Fitting a minibinder to a strand of an SOS mutagenesis protein

An exposed β-strand offers backbone hydrogen bonds, but water can satisfy those too, so a binder must repay the cost of displacing it. That was the problem at this site on an SOS mutagenesis protein from Betaproteobacteria, where strands and loops presented a mixture of charged, polar and nonpolar groups.

Target sequence: MIQPVPAIQFVGGPLALHITHKLHAGFPSPAADYTADPLDLNQYLVDRVACTFLFDVAGWSMSGAHIVEGDKVVVDRSVSPQPGHIVVAIVNGEFTIKRLRLVNGAYELHPENPDFRPIRFGDGEVLEVFGVVVGVARKML

Starting minibinder, 90 residues: SEEEQEKVVKKLFKEFLLLAPAIIDEVKEKLKKNGYEIPAIRLTHKKKKDGNTRKSEVKYELEFIDLNKGNKEIVGKIILEFKAEVKLKQ

The predicted pose of the binder on its target:
């Protein structure tokens, strides 16, 4: 449950080095010839710290969009929701993560996993978008 | 027919809803130039049946703060609201 609090601020920390030579998934990259610059991942993932929230992902409904259980998603409330965005929404008082679609003049919430069904809103039901997912973070270890 | 009328209304409503991002971006830009910022955009969508009438309402609430203040108090709100209504025959 998100409580009304001041905007979350990220505390400055050590910068990681960004190796600017790209890794190619199919072919080895030369390792001996690299350039590195400092990179702050918070700054990379977060445009507006005061508007940004982190959520833990439970379940697999978004696995086709490469968001899986255990991931954290970076949610920016200041981004205007549009069809095609991945959003955190509030449905029956509960947060959920889905793809926002506009179908036949109505917004729907669609999973990115065929084992899950879309959420459609009928008479008396309300869709509320909390914010737009702008990044994903995953620890591999 | 009533089904074709409803289909036309839904298509037009979709076309109007697709304008919302551009309108919101313009509002954001103008507010920023005047020292205001929008920390949150709330999108809500409601449908309602009222007898033979079908209603749909989509609302974007753009709350804004004054960048020159030290607090994050909302000082105003702009609401962008789209409504459609169609009456089906008895």
């Amino acid at each position: 449950m998100i409580q009304p609090v001041p905007a979350i601020q990220f505390v400055g920390g050590p910068l990681a080095l960004h190796i600017t030579h790209k890794l190619h998934a199919g072919f080895p990259s030369p390792a001996a010839d690299y350039t590195a610059d400092p990179l702050d991942l918070n700054q990379y993932l977060v445009d507006r710290v005061a508007c940004t929230f982190l959520f833990d992902v439970a379940g697999w409904s978004m696995s086709g969009a490469h968001i899986v259980e255990g991931d954290k998603v970076v949610v920016d409330r200041s981004v205007s929701p549009q069809p095609g965005h991945i959003v955190v929404a509030i449905v029956n008082g509960e947060f959920t993560i889905k793809r926002l679609r506009l179908v036949n003049g109505a917004y729907e919430l669609h999973p990115e996993n065929p084992d899950f069904r879309p959420i459609r809103f009928g008479d008396g039901e309300v869709l509320e978008v909390f914010g737009v997912v702008v990044g994903v973070a995953r620890k591999m270890l | 027919s009533e089904e074709e009328q409803e289909k036309v209304v839904k298509k037009l409503f979709k076309e109007f809803l697709l304008l919302a991002p551009a309108i919101i971006d313009e509002v954001k830009e103008k507010l920023k130039k005047n020292g205001y910022e929008i920390p949150a955009i709330r999108l809500t969508h409601k449908k309602k049946k009222d007898g033979n009438t079908r209603k749909s309402e989509v609302k974007y609430e753009l709350e804004f703060i004054d960048l020159n203040k030290g607090n994050k108090e909302i000082v105003g709100k702009i609401i962008l609201e789209f409504k459609a209504e169609v009456k089906l025959k008895q």

Every structure and every verdict on binding here was computed, not measured. In the starting model, the binder's first strand paired with the backbone of target Arg77, Leu127 and Val129, while its first helix lay against target Ser80, Gln82, Leu102 and Asn104. Each candidate was made by mutating the incumbent, the best binder so far, and was compared with it.

Candidate 1. K10Q left the binder's predicted hold on the target about as it was. Lysine and glutamine at this helix position both rested against target Asn104, suggesting that the contact did not need a positive charge. The starting design remained the incumbent.

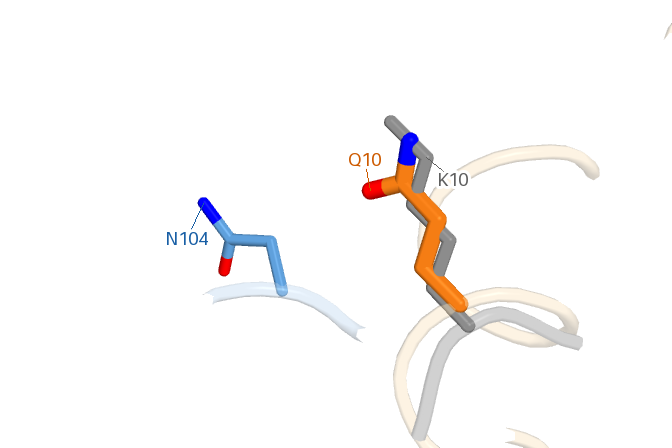
K10Q beside target Asn104, with the old side chain in gray, the new one in orange and the target in blue. These views use one predicted model apiece and draw its polar contacts as dashes; the text counts only contacts that most of the models share.

Candidate 2. In the modelled complex, the E37W and T44K variant bound about as favorably as the incumbent and was not kept. On the binder's first strand, Trp37 traded a salt bridge with target Arg48 for packing against Arg48 and Cys51. Binder Lys44 touched target Glu128, as threonine had, without forming a salt bridge despite their opposite charges.

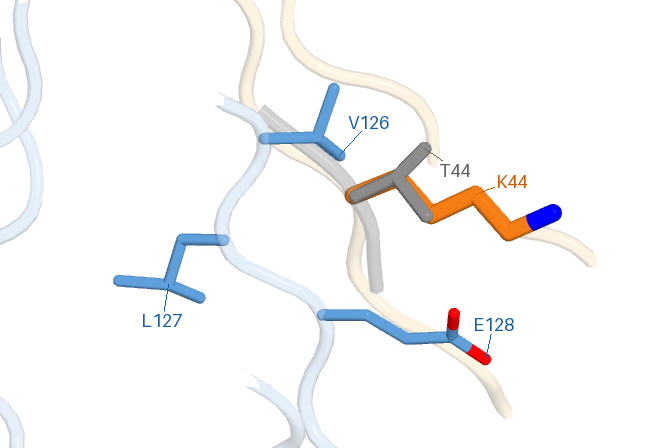
T44K with target Val126, Leu127 and Glu128.

Candidate 3. For predicted binding, I38V was beneficial, and this became the incumbent. Binder Ile38, on the first strand, had only grazed target Arg48, Cys51 and Ser78, and valine grazed just Ser78. Elsewhere, binder Asp25 gained a hydrogen bond to target Ser80, while some packing on target Arg77 and Tyr107 disappeared. The contacts did not clearly explain the gain.

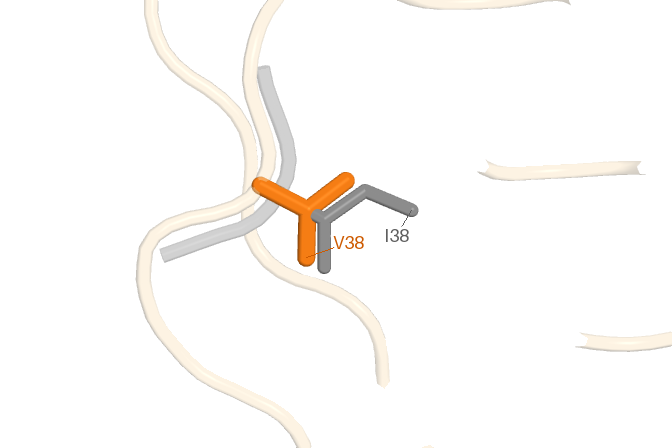
I38V, with no target residue near enough to be drawn.

Candidate 4. With K10I and K46H, the computed hold was weaker, and both were dropped. Binder Ile10 still met target Asn104, and binder His46 still met target Gly124 and Val126. However, the helix lost contacts with target Gly105 and Tyr107 and its hydrogen bond to Ser80, while other packing appeared. The binder may have settled differently, though neither mutation could be singled out.

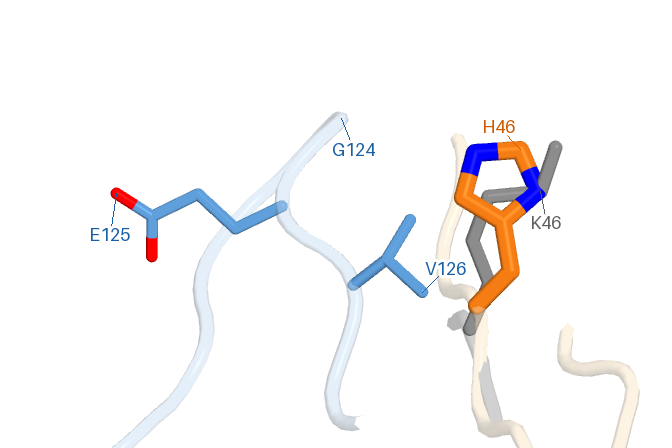
K46H with target Gly124, Glu125 and Val126.

Candidate 5. Predicted binding after K46R was about the same, so the incumbent stood. Arginine preserved lysine's length and charge fairly well at this strand position, and it lay against the same target residues, Gly124 and Val126.

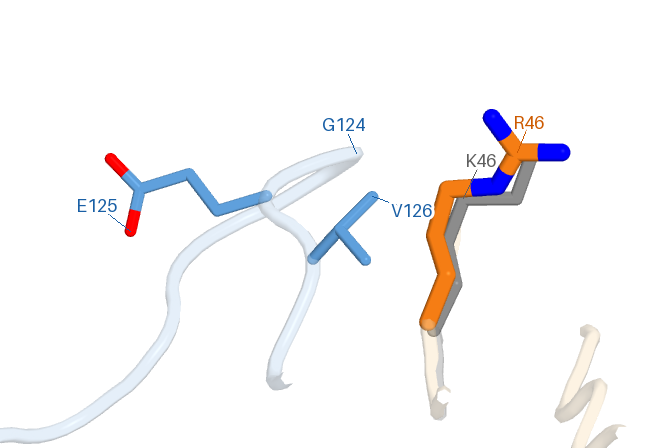
K46R with target Gly124, Glu125 and Val126.

Candidate 6. K48H left the modelled grip essentially unchanged and was not adopted. Lysine, far along the first strand, had only brushed target Asp123, and histidine brushed Asp123 and Gly124. So peripheral a side chain probably had little to gain or lose.

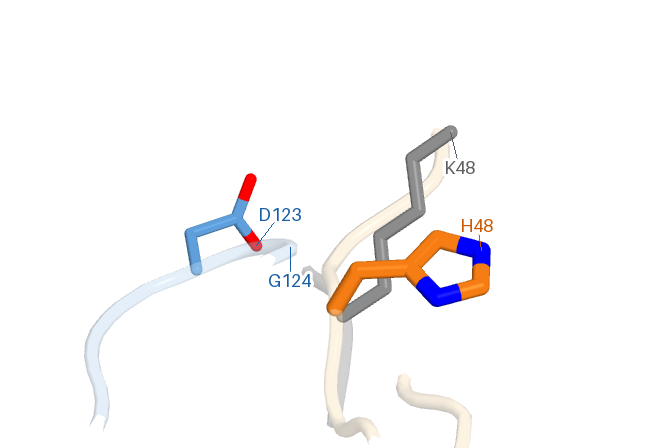
K48H with target Asp123 and Gly124.

Candidate 7. In simulations, the L43Q variant bound far less favorably than the incumbent and was discarded. Like leucine, this first-strand glutamine touched target Pro81 and Val129 and kept the backbone hydrogen bond to Val129. The likely cost was chemical: an amide pressed against nonpolar groups gives up water without finding replacement partners. Several helix contacts were also lost.

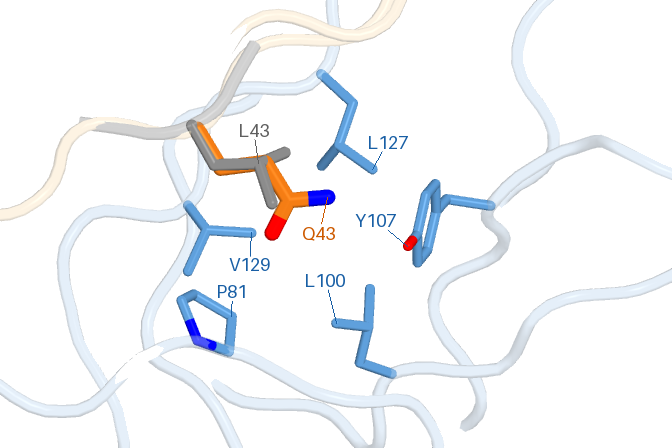
L43Q with target Pro81, Leu100, Tyr107, Leu127 and Val129.

Candidate 8. Together, I41E and K49E were detrimental to predicted binding and were not kept. Both strand positions retained their backbone hydrogen bonds, to target Arg77 and Asp123 respectively. Binder Glu41 gained a hydrogen bond to target Ser80 but lost isoleucine's contact with target Ser78, and binder Asp25 lost its own bond to that Ser80. Partly burying a carboxylate may have been costly, although K49E could have contributed.

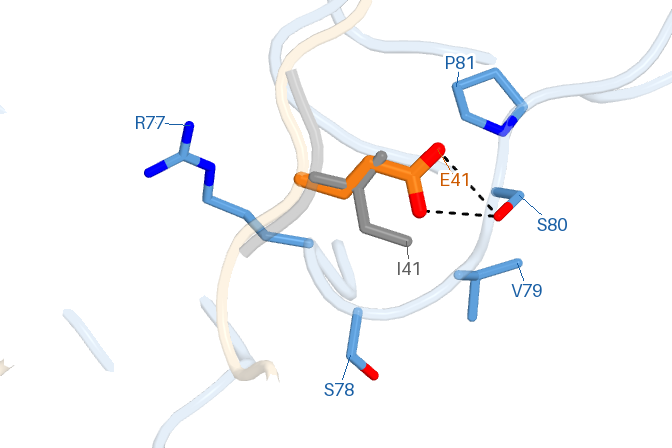
I41E with target Arg77, Ser78, Val79, Ser80 and Pro81.

Candidate 9. With K14A, L17F, A40S and R42L, the predicted hold was stronger, and all four were carried forward. On the binder's helix, Ala14 and Phe17 both stayed against target Leu102. On its strand, Ser40 formed a hydrogen bond to target Arg77, which alanine had scarcely reached, while Leu42 gave up arginine's salt bridge with target Glu128. That bridge was evidently dispensable in this combination, but no single mutation could claim the gain.

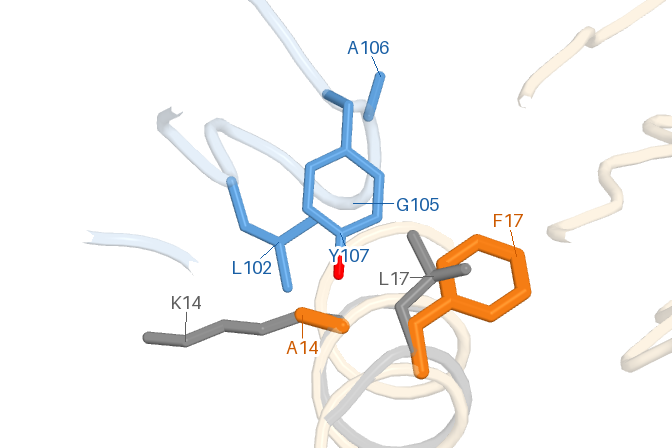
L17F and K14A with target Leu102, Gly105, Ala106 and Tyr107.

Candidate 10. Computed binding after E37M, T44G, K48L and Y60T was far weaker, and the incumbent stayed. The binder could not be placed reliably, so its new contacts were unknown. The mutations removed the charge that paired with target Arg48 and a side chain that lay on target Glu128. Glycine may also have destabilized the pairing strand, but these effects could not be separated.

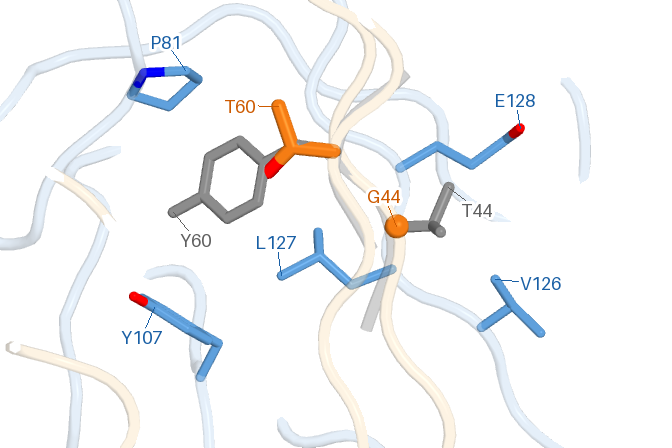
T44G and Y60T, laid onto the incumbent's pose, with target Pro81, Tyr107, Val126, Leu127 and Glu128.

Candidate 11. K47M left the predicted hold looser and was dropped. Methionine kept this strand position's contact with target Ala106 and restored a backbone hydrogen bond with target Gly124, while binder Phe13 lost touch with target Gly105. These mixed changes offered no clear explanation.

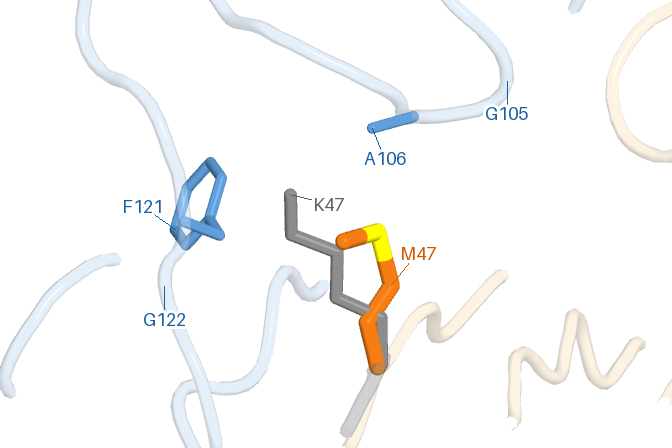
K47M with target Gly105, Ala106, Phe121 and Gly122.

Candidate 12. In the modelled complex, the F17Y variant bound less favorably, so phenylalanine stayed on the helix. Tyrosine kept the contact with target Leu102 and added one with target Tyr107. Its hydroxyl found no hydrogen-bond partner on the target, so the cost of shedding water may have outweighed the extra packing.

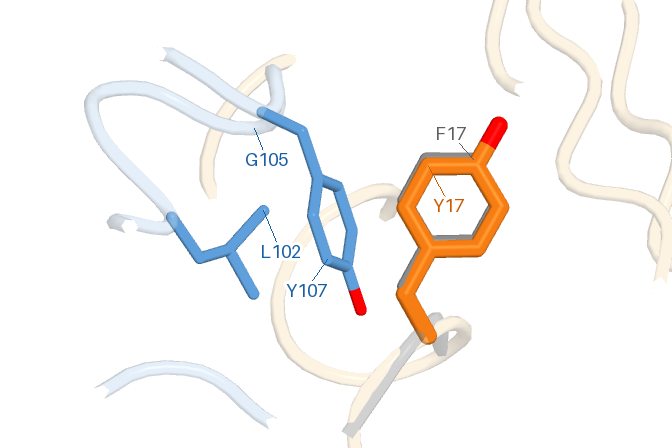
F17Y with target Leu102, Gly105 and Tyr107.

Candidate 13. For predicted binding, L43I was severely detrimental and was rejected. Leucine had nestled against target Pro81 and Val129, whereas the isoleucine variant yielded no trustworthy arrangement of the complex. Because the two are nonpolar isomers, shape was the likely cause: isoleucine branches closer to the backbone and may have fitted this space poorly.

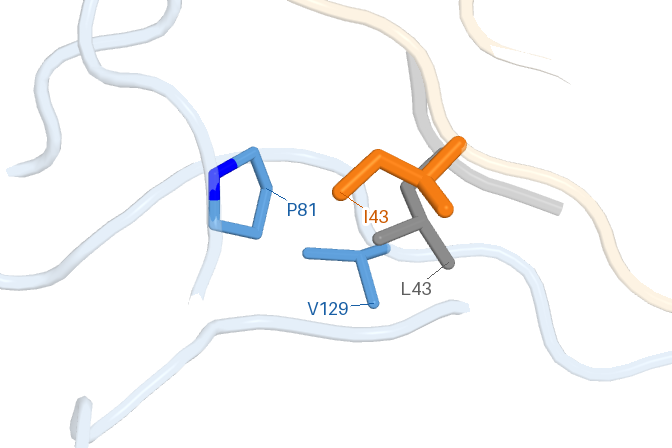
L43I, laid onto the incumbent's pose, with target Pro81 and Val129.

Candidate 14. In the L43M variant, the computed hold was stronger, making it the incumbent. Methionine kept leucine's contacts with target Pro81 and Val129, including the backbone hydrogen bond, and also reached target Leu100 and Tyr107. Its longer, unbranched side chain appeared to fill this nonpolar pocket more completely.

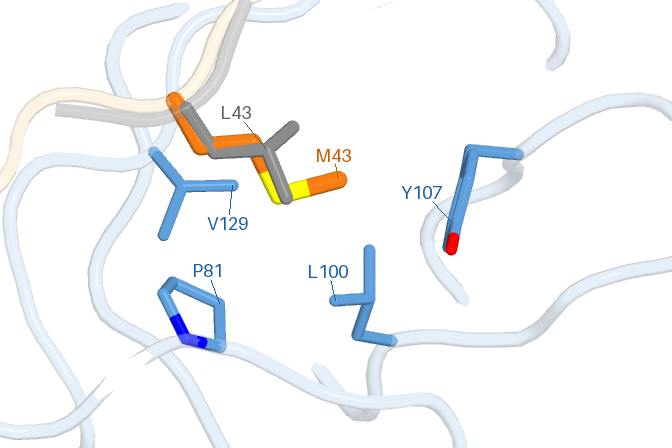
L43M with target Pro81, Leu100, Tyr107 and Val129.

Candidate 15. Predicted binding after F17L, L18V, E37D and M43T was weaker, and none was retained. Binder Thr43 kept its backbone bond but packed only against target Pro81, and binder Val18 largely withdrew from target Pro83 and Leu102. Meanwhile, binder Leu17 gained contacts and Asp37 preserved the salt bridge to target Arg48. Lost nonpolar packing was a plausible cause, though no mutation was isolated.

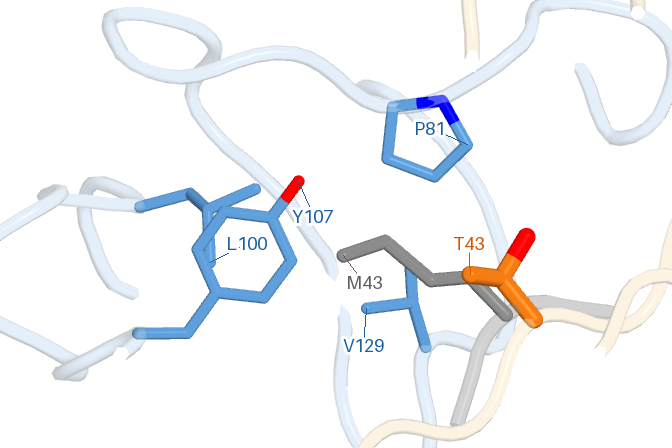
M43T with target Pro81, Leu100, Tyr107 and Val129.

Candidate 16. M43N with H45W left the modelled hold far looser, and the pair was discarded. Binder Asn43 lost methionine's packing against target Leu100, Tyr107 and Val129. Further along the strand, binder Trp45 added contacts with target Ala106 and Phe121 but lost histidine's hydrogen bond to the backbone of target Tyr107. An amide in the pocket echoed L43Q, although tryptophan may have shared the blame.

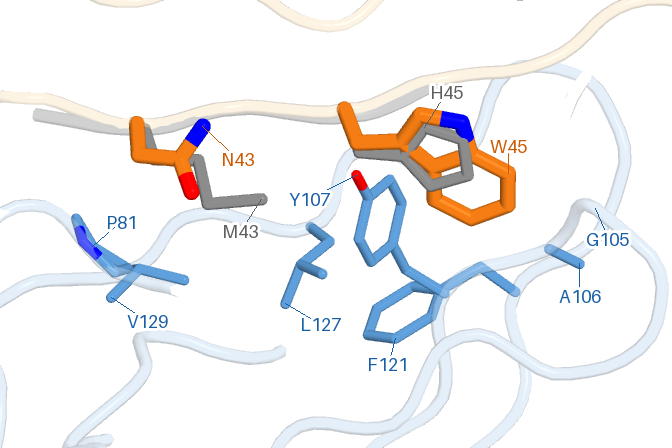
H45W and M43N with target Pro81, Gly105, Ala106, Tyr107, Phe121, Leu127 and Val129.

Candidate 17. In simulations, the E37W and M43I variant bound far less favorably, leaving the incumbent in place. The mutations replaced the partner of target Arg48 and the pocket-filling methionine, and no dependable pose emerged. Binder Ile43 was the stronger suspect, since it had produced the same result alone, whereas Trp37 had been tolerated alongside T44K.

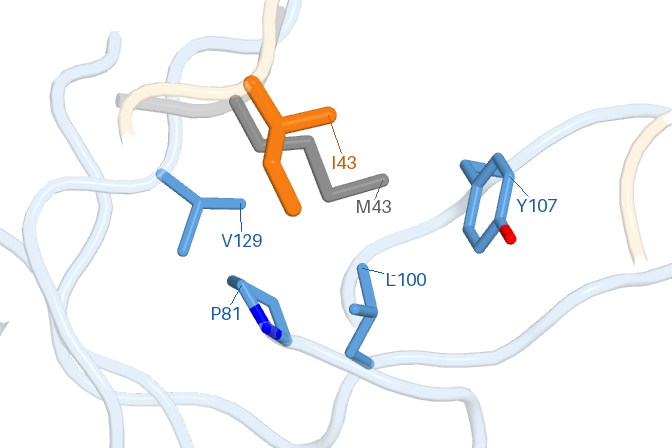
M43I, laid onto the incumbent's pose, with target Pro81, Leu100, Tyr107 and Val129.

Candidate 18. Together, I24V and P39V were beneficial for predicted binding and were kept. Binder Val24, on the helix, settled against target Ser80, and binder Val39, on the strand, against target Cys51, where both contacts had been marginal. Binder Asp25 regained its hydrogen bond to target Ser80, and binder Lys72 met target Ala50. Valine generally suits a strand better than proline, which may have helped, but neither mutation was tested alone.

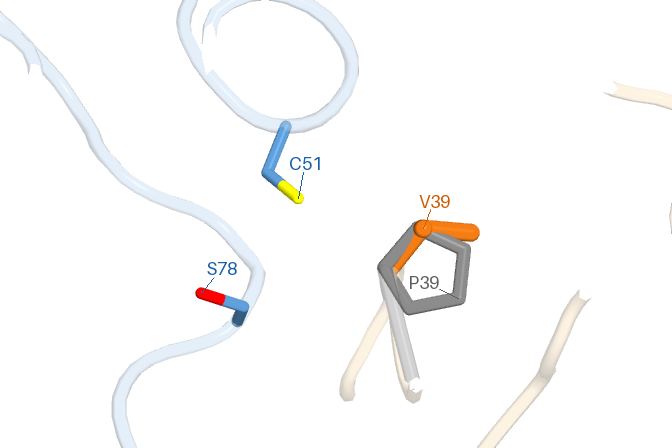
P39V with target Cys51 and Ser78.

Candidate 18 was the best design overall, carrying K14A, L17F, I24V, I38V, P39V, A40S, R42L and L43M. It was predicted to bind far better than the start, and its interface was modelled with confidence.

Final sequence: SEEEQEKVVKKLFAEFFLLAPAIVDEVKEKLKKNGYEVVSILMTHKKKKDGNTRKSEVKYELEFIDLNKGNKEIVGKIILEFKAEVKLKQ

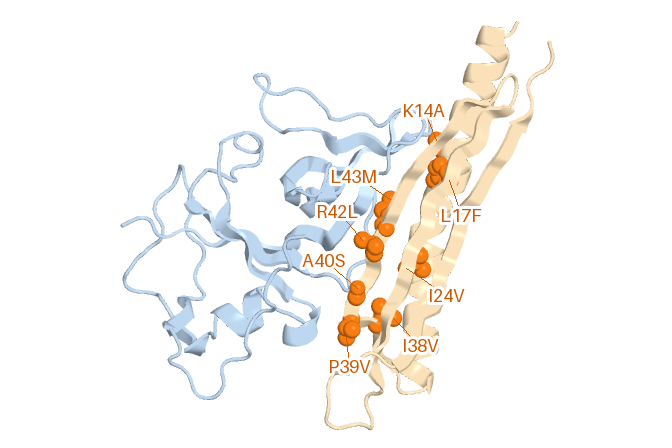
The whole final complex, with the target in pale blue, the binder in pale orange and side chains that differ from the start as orange spheres.

The predictions favored a binder strand whose Ile41, Met43 and His45 paired with the backbone of target Arg77, Val129 and Leu127, respectively. The clearest preference was at binder position 43, for a flexible nonpolar side chain reaching among target Pro81, Leu100, Tyr107 and Val129. Methionine did best there, followed by leucine. On the helix, the favored design covered target Leu102 with nonpolar Phe17 and Leu18. Valine was preferred to isoleucine at binder position 38. Binder Val24, Val39 and a hydrogen-bonding Ser40 were supported only in combinations, as was keeping Ile41 and His45.

The predictions disfavored polar side chains or isoleucine at binder position 43, tyrosine at 17 and methionine at 47, and less certainly glutamate at 41 and glycine at 44. They tolerated the polar substitutions K10Q, K46R and K48H. Across the site, they appeared to reward well-shaped nonpolar packing along the paired strand more reliably than added contacts alone.